The target is UPF0102 protein H9690_06360 from Bacillota, or possibly one domain of it.

Target sequence: MNNKTKGDSGERIAENYLKSKGYRIVDRNFRTREGEIDIIAANDGYLVFVEVKERFSDKYGYAAEAVGLRKQNKISQVASQYIKKYRYFDVNVRFDVIEVYFDEKRIEHIENAFDSFLRY

Starting nanobody (VHH) binder, numbered sequentially along the chain: EVQLVESGGGLVQPGGSLRLSCAASGFPISRYHMAWFRQAPGKEREFVAESKTVRRTGYGASVVGRFTMSRDDSKNTVYLQMNSLRAEDTAVYYCAAIPSTSNTRDYSYWGQGTLVTVSS

A model of the two together, with the target as the first chain:
């Protein structure tokens, strides 16, 4: 059985991966009434909002790479609230997905996985 | 005819870096998932990295944080930047390709490989 204990193991792995690629971790688990963003990071002039997905194996994973439109909208709303709260009005933003495949001991990073519905 | 030609292998000291290239001909890599695998003597072939699109990249746990795969669809070439090399990274490195419409990892095309030796 995968020893997946909470989002801790998947989110920690994703965070360490991002740091190893030169990202700076700005915030974690930012929550509003609309939802939560797992990791917020900075890299190459971007503020990056990261959704972490934990998976068993990728023989079913290609369909799951599509974060549904409802989830995309929720993440965009939470990101907009973050931007307003901390006044990131003139910053390029990006939405990424990191998939952690625990049994296969690998990670997949999907940069700019979906467009935002942001309104400043 | 379909060809994958790896280059850039060689002898390097532990902690060093190498950049591998894989030039594809006979098909546009934009329609393919591209990957790197490696095989050390007496061991089974091991997944190293995969690029499904220019923005979707995956890594095996043994190389996460040290290796970076990239692709340049306009040059029909993929790359593997290998940093912080260790003796256990010694292997023949293979470039592989499978049509992007495939939902398996049974790669159809393989290069002849390039040898990487990490020793002091």
């Amino acid at each position: 059985m995968n020893n997946k204990t909470k989002g801790d193991s998947g989110e920690r792995i994703a965070e360490n991966y991002l740091k190893s690629k030169g990202y700076r971790i700005v915030d974690r688990n930012f929550r509003t009434r609309e939802g939560e963003i797992d990791i917020i990071a900075a890299n190459d002039g971007y503020l990056v909002f990261v959704e972490v997905k934990e998976r068993f194996s990728d023989k079913y994973g290609y369909a799951a790479e599509a974060v549904g439109l409802r989830k995309q909208n929720k993440i965009s709303q939470v990101a907009s609230q973050y931007i307003k709260k901390y006044r990131y009005f003139d910053v390029n933003v990006r939405f990424d997905v990191i998939e952690v495949y625990f049994d296969e001991k690998r990670i997949e990073h999907i940069e700019n996985a979906f467009d935002s519905f942001l309104r400043y | 005819e379909v060809q994958l030609v790896e280059s850039g292998g060689g002898l390097v000291q532990p902690g060093g870096s190498l950049r591998l290239s894989c030039a594809a001909s006979g098909f546009p890599i934009s329609r393919y998932h591209m990957a790197w695998f490696r095989q050390a003597p007496g061991k089974e072939r091991e997944f190293v990295a995969e690029s499904k699109t220019v923005r979707r990249t995956g890594y095996g746990a043994s190389v996460v944080g040290r290796f970076t795969m990239s692709r340049d669809d306009s040059k029909n070439t993929v790359y593997l930047q290998m940093n912080s090399l260790r003796a256990e990274d010694t292997a023949v490195y293979y470039c592989a390709a499978i049509p992007s419409t495939s939902n398996t990892r049974d790669y159809s095309y393989w290069g002849q490989g390039t040898l990487v030796t990490v020793s002091s």

Every structure here, and every effect on binding, is a computed prediction rather than a measurement.

The first round checks alanine in place of the binder's Gly58 (CDR2) and arginine in place of Asn103 (CDR3) in silico, and the pair looks like an upgrade. The starting design has no convincing placement on the target. Now Ala58 rests against the target's strand residues Arg106 and Glu108, and Arg103 against its loop residue Tyr62. Either replacement could be responsible, and both are carried forward.

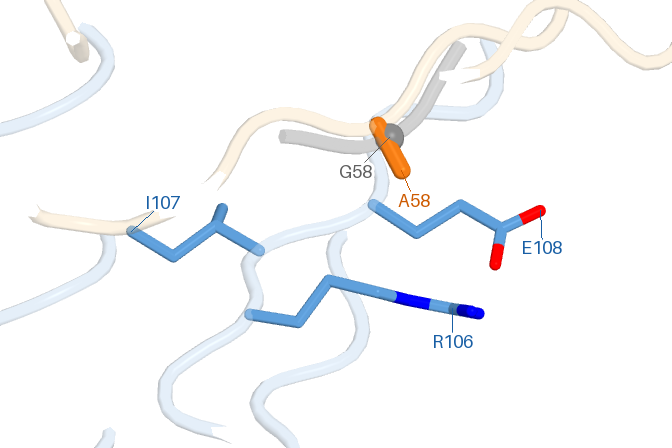
Alanine in place of binder Gly58 near target Arg106, Ile107 and Glu108, with the old side chain gray, the new one orange and target residues blue. In every panel, a dashed line is a polar contact in that particular model; the text counts only contacts that most of the models share.

The form with threonine in place of the binder's Lys52 is predicted to perform far worse than the best design so far. This CDR2 lysine makes a salt bridge with the target's Glu108, despite lying near the like-charged Arg106. With threonine, the complex becomes uncertain, probably because a short, neutral side chain cannot replace that bridge. Lys52 stays.

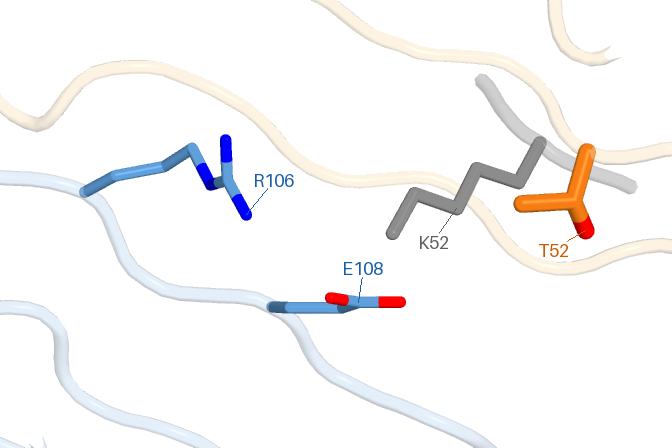
Threonine in place of binder Lys52, with target Arg106 and Glu108.

With threonine in place of the binder's Ala58, predicted binding drops sharply. Alanine's methyl group fits against the target's Arg106 and Glu108, whereas the threonine form finds no reliable fit. A branched side chain may be too bulky so close to the target strand, and alanine is kept.

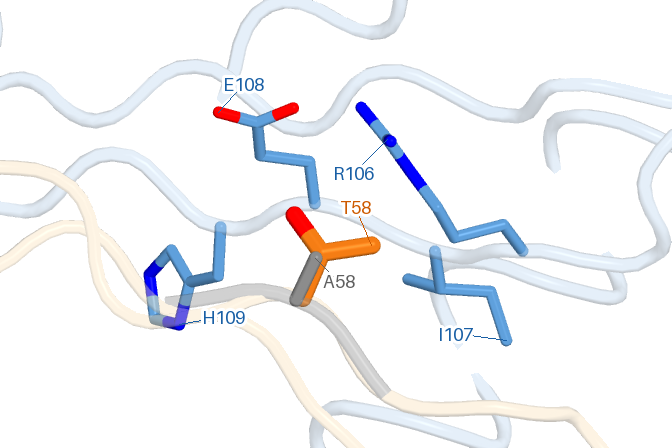
Threonine in place of binder Ala58, laid onto the earlier pose, with target Arg106, Ile107, Glu108 and His109.

Checked in silico, tyrosine in place of the binder's Lys52 with lysine in place of Arg105 looks like a major downgrade. Lys52 had bridged to the target's Glu108, and Arg105, in CDR3, to the target's loop residue Asp58. The variant has no dependable placement. Tyrosine removes a charge while lysine keeps a charge with different geometry, but their effects cannot be separated. Neither is adopted.

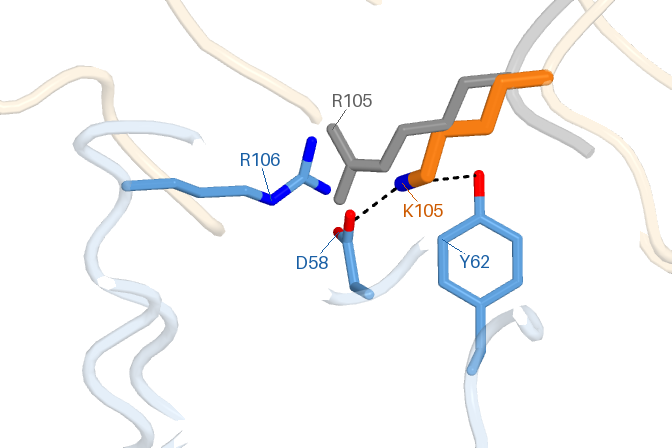
Lysine in place of binder Arg105, with target Asp58, Tyr62 and Arg106.

The next form has glycine in place of the binder's Arg55 and phenylalanine in place of Tyr59, and is expected to perform far worse. Both positions are in CDR2. Arg55 had hydrogen-bonded to the backbone of the target's Glu111 and Asn112. Tyr59 had leaned on the target's helix residues Tyr17 and Lys21 and made a backbone hydrogen bond with Ile107. Added flexibility from glycine or the loss of tyrosine's hydroxyl could explain why the complex is now poorly defined. Both are dropped.

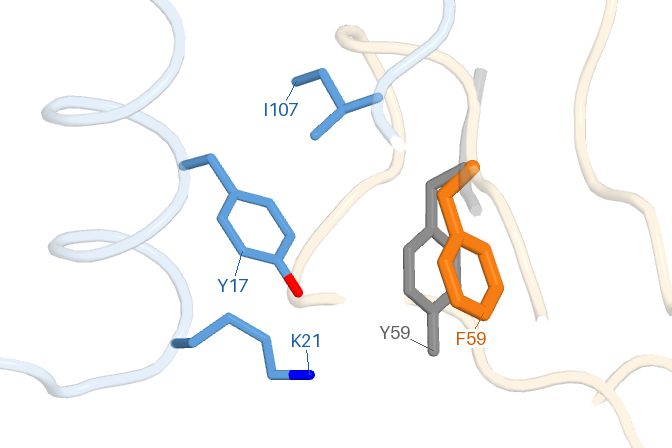
Phenylalanine in place of binder Tyr59, with target Tyr17, Lys21 and Ile107.

When glutamine stands in place of the binder's Arg105, modelled binding falls steeply. Glutamine is polar but uncharged, so it cannot keep the salt bridge to the target's Asp58, and no clear binding arrangement emerges. Removing a positive charge near the target's Arg106 apparently does not compensate. Arginine remains.

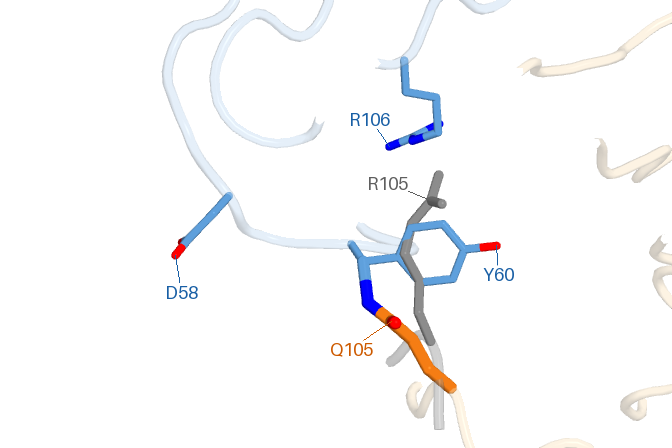
Glutamine in place of binder Arg105, with target Asp58, Tyr60 and Arg106.

In silico, threonine in place of the binder's Glu50 plus isoleucine in place of Arg105 looks like a large step down. Glu50, in CDR2, had paired with the target's Arg106 while sitting near Glu108, and Arg105 had paired with the target's Asp58. Losing either salt bridge, or both, could leave the binder without a settled position. The pair is discarded.

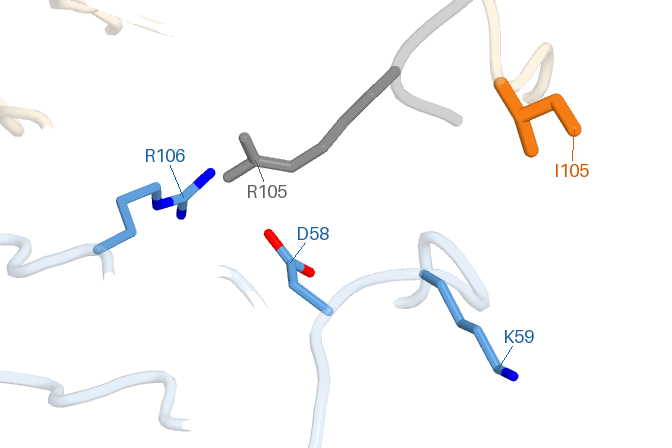
Isoleucine in place of binder Arg105, laid onto the earlier pose, with target Asp58, Lys59 and Arg106.

Against the target, the form with tyrosine in place of the binder's Arg105 is predicted to do far worse than the best design so far. Tyrosine offers bulk and a hydroxyl but no charge for the target's Asp58, and the docking becomes unreliable. Size alone seems no substitute for arginine, which is retained.

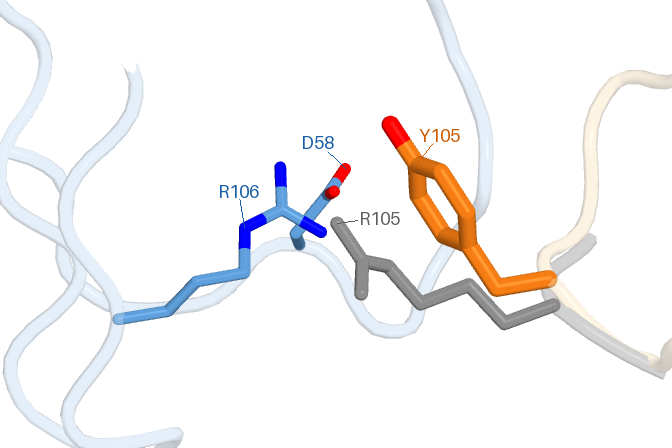
Tyrosine in place of binder Arg105, laid onto the earlier pose, with target Asp58 and Arg106.

With asparagine in place of the binder's Arg105, computed binding goes down a long way. This short amide has neither the reach nor the charge that arginine brings to the target's Asp58, and again the placement is uncertain. Together with glutamine and tyrosine, it suggests a need for a long, positive side chain. Arg105 stays.

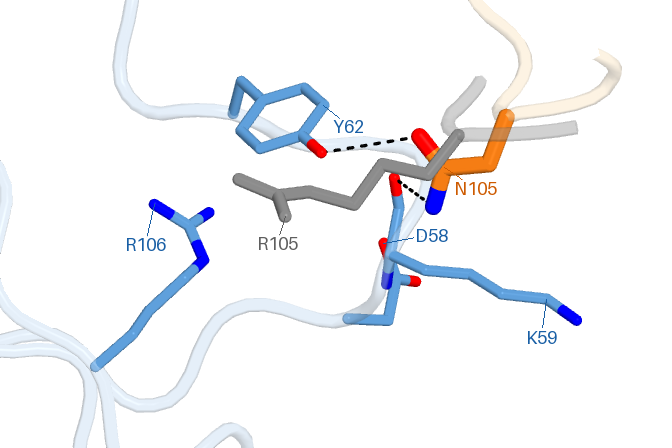
Asparagine in place of binder Arg105, with target Asp58, Lys59, Tyr62 and Arg106.

Checked computationally, phenylalanine in place of the binder's Arg103 looks like a severe downgrade. Arginine had lain against the target's Tyr62. An aromatic ring could in principle do likewise, yet no credible complex forms. Arginine's flexibility or its attraction to the tyrosine ring may matter, though the contacts do not establish this. It is kept.

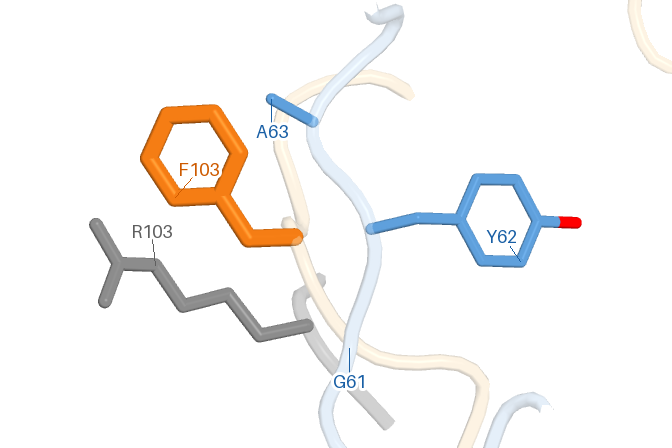
Phenylalanine in place of binder Arg103, with target Gly61, Tyr62 and Ala63.

The form with tyrosine in place of the binder's Glu50 and threonine in place of Arg55 performs far worse in the prediction. Tyrosine cannot make Glu50's salt bridge to the target's Arg106, and threonine lacks Arg55's reach along the target's Glu111 and Asn112. Either could account for the ill-defined complex, and neither goes forward.

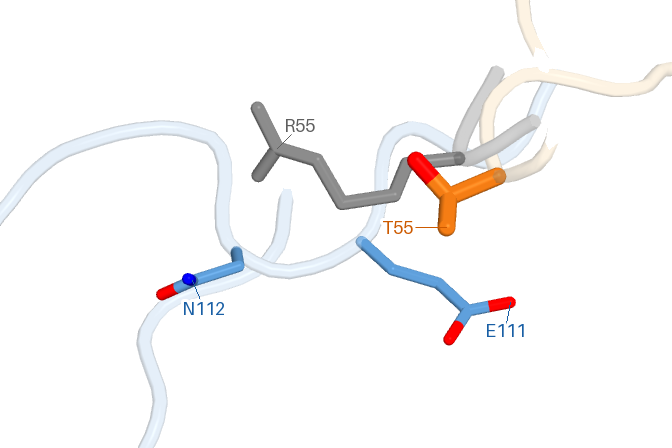
Threonine in place of binder Arg55, laid onto the earlier pose, with target Glu111 and Asn112.

With asparagine in place of the binder's Thr57, in CDR2, predicted binding goes up. Both residues make the same backbone hydrogen bond with the target's His109. Elsewhere, binder Lys52 is no longer close to target Arg106, but two salt bridges disappear: binder Glu50 to target Arg106, and binder Arg105 to target Asp58. These contacts do not readily explain the gain, and they suggest that Arg105's value goes beyond that particular bridge. Asn57 joins the best design so far.

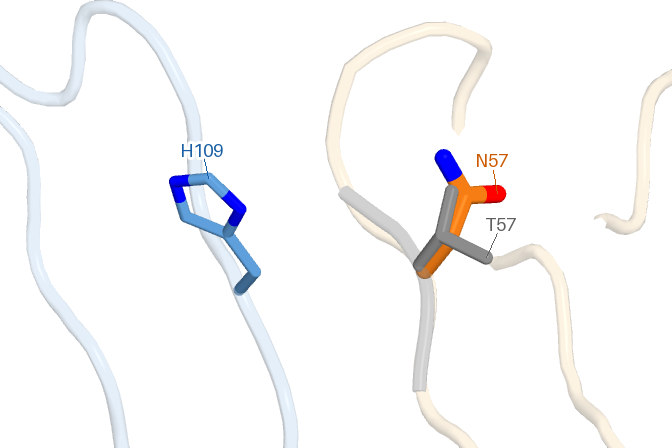
Asparagine in place of binder Thr57, with target His109.

Checked in silico, tyrosine in place of the binder's Lys52 with proline in place of Arg55 looks like a heavy loss. Lys52 had been touching the target's Tyr62 and bridging to Glu108, while Arg55 shared a backbone hydrogen bond with the target's Glu111. Tyrosine has no charge and proline no backbone NH, so either might leave the binder without a clear fit. Both are set aside.

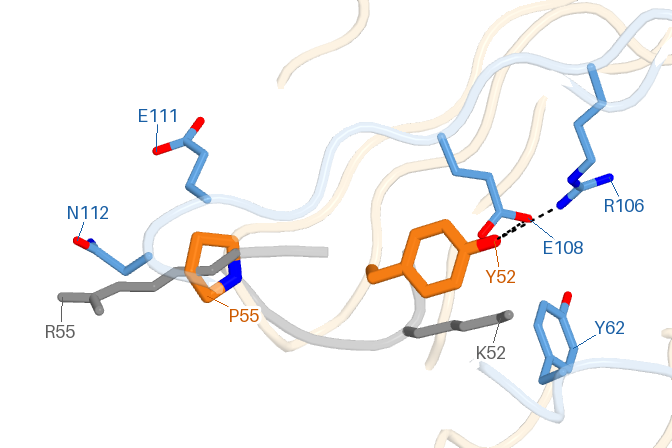
Proline in place of binder Arg55 and tyrosine in place of Lys52, with target Tyr62, Arg106, Glu108, Glu111 and Asn112.

The form with aspartate in place of the binder's Tyr59 is predicted to perform far better than the best design so far. It keeps the backbone hydrogen bond with the target's Ile107 and trades packing against Tyr17 for a salt bridge with Lys21, a likely source of the gain.

The surroundings shift too. Binder Glu50 regains its bridge to target Arg106, binder Lys52 again lies near that arginine, and binder Arg105 pairs with target Glu104. Binder Val64 leaves target Ile107, and binder Thr68 loses a hydrogen bond to target Lys21. Asp59 is carried forward.

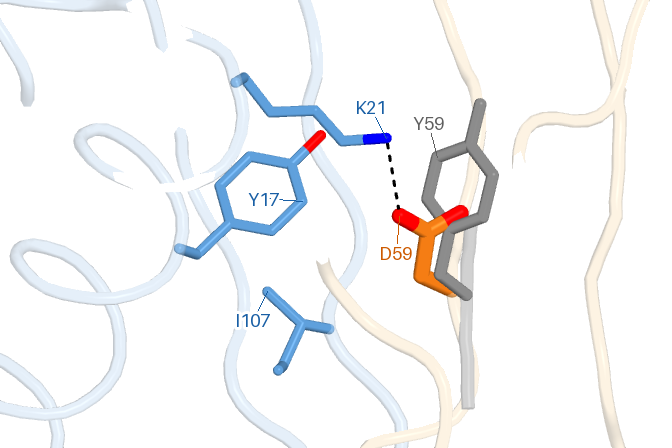
Aspartate in place of binder Tyr59, with target Tyr17, Lys21 and Ile107.

With glycine in place of the binder's Ala58, expected binding plunges. This restores the starting residue, removing the methyl group that meets the target's Arg106 and Glu108, and the placement becomes doubtful. Alanine therefore matters in its own right, perhaps because it fills a small space and steadies the backbone without threonine's bulk. It stays.

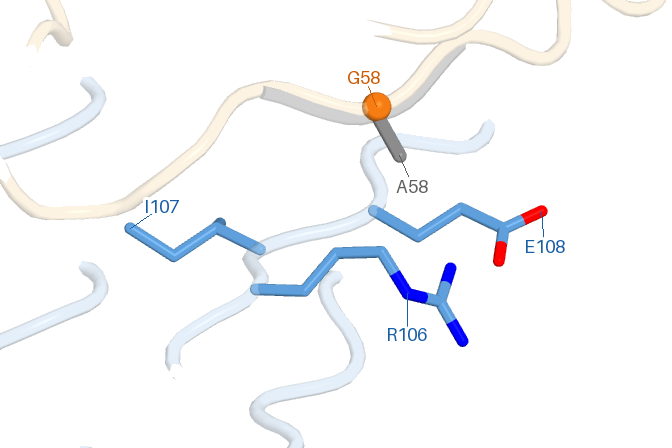
Glycine in place of binder Ala58, with target Arg106, Ile107 and Glu108.

Tryptophan in place of the binder's Arg55 with alanine in place of Asp59 looks, in silico, like a major downgrade. Alanine cannot form Asp59's salt bridge with the target's Lys21, and a rigid ring may fit poorly where Arg55 lay along the target's Glu111 and Asn112. No trustworthy complex results, and the cause could be either replacement. Neither is kept.

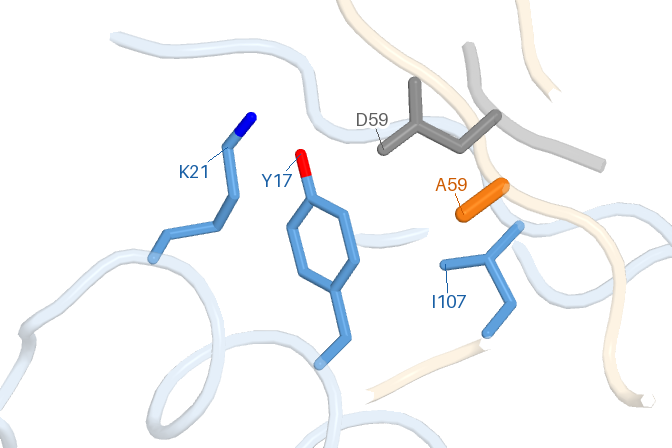
Alanine in place of binder Asp59, with target Tyr17, Lys21 and Ile107.

The form with histidine in place of the binder's Asn57 and methionine in place of Asp59 is predicted to perform worse. The backbone hydrogen bonds to the target's His109 and Ile107 survive, but the salt bridge to its Lys21 goes. So do the bridges from binder Glu50 to target Arg106 and from binder Arg105 to target Glu104. Lost charge pairing is a plausible cause, though histidine may contribute. Asn57 and Asp59 remain.

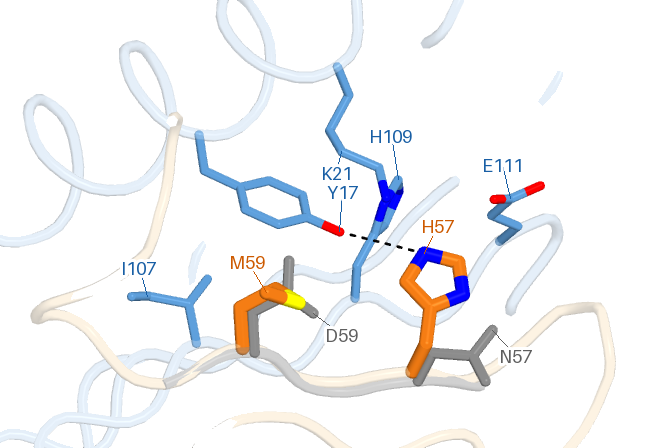
Methionine in place of binder Asp59 and histidine in place of Asn57, with target Tyr17, Lys21, Ile107, His109 and Glu111.

With proline in place of the binder's Asp59, predicted binding falls greatly, and the binder has no convincing position. Proline lacks the charge to pair with the target's Lys21, and its constrained backbone probably also disrupts hydrogen bonding with Ile107. Aspartate is retained.

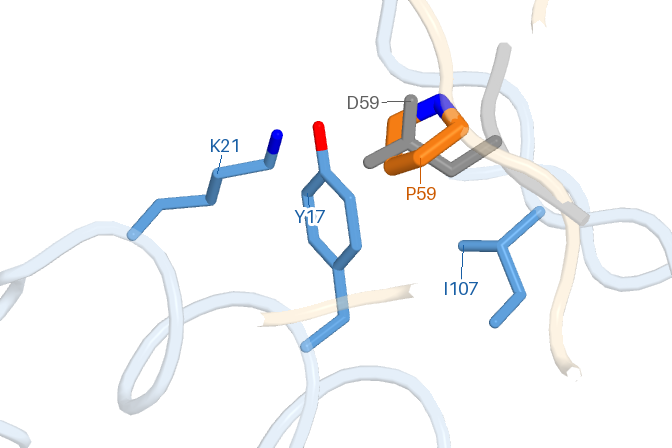
Proline in place of binder Asp59, laid onto the earlier pose, with target Tyr17, Lys21 and Ile107.

The best design overall carries Asn57, Ala58, Asp59 and Arg103. It is predicted to bind far better than the start, with moderate confidence in its interface.

Final sequence: EVQLVESGGGLVQPGGSLRLSCAASGFPISRYHMAWFRQAPGKEREFVAESKTVRRNADGASVVGRFTMSRDDSKNTVYLQMNSLRAEDTAVYYCAAIPSTSRTRDYSYWGQGTLVTVSS

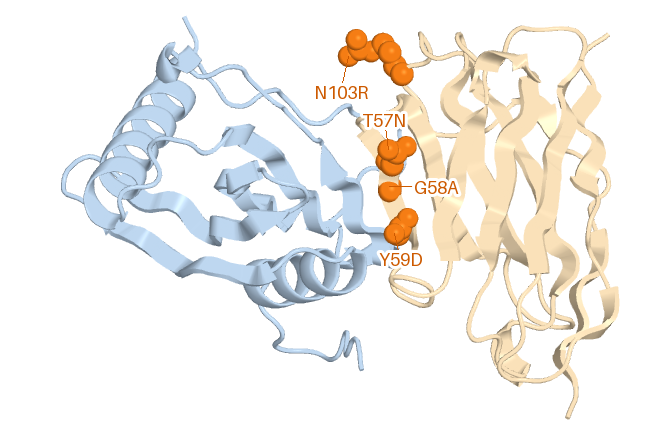
The whole final complex, with the target pale blue, the binder pale orange and side chains that differ from the start as orange spheres.

The predictions favor a binder whose CDR2 and adjoining framework run along the target strand. Backbone hydrogen bonds join binder Arg55, Asn57, Asp59 and Ala61 to target Glu111, His109, Ile107 and Lys105, respectively. Within this stretch, the binder does best with alanine at 58, asparagine rather than threonine at 57, and a negative side chain at 59 facing the target's Lys21.

Complementary charges surround that pairing. Binder Lys52 meets target Glu108, binder Glu50 meets target Arg106, and binder Arg56 meets target Glu99 and Glu108. In the framework, Phe47 and Val64 cover the target's Arg106 and Tyr17, respectively. In CDR3, arginine is favored at 105, where it reaches the target's Asp58 and Glu104, and at 103, although that residue has no evident contact in the final model. Support for Glu50 and Arg55 is less direct, since they are only ever replaced alongside another residue, and Arg56 and the framework contacts are untested.

The predictions argue against glycine or threonine at binder position 58, proline at 59, phenylalanine at 103, and neutral side chains at 52 or 105.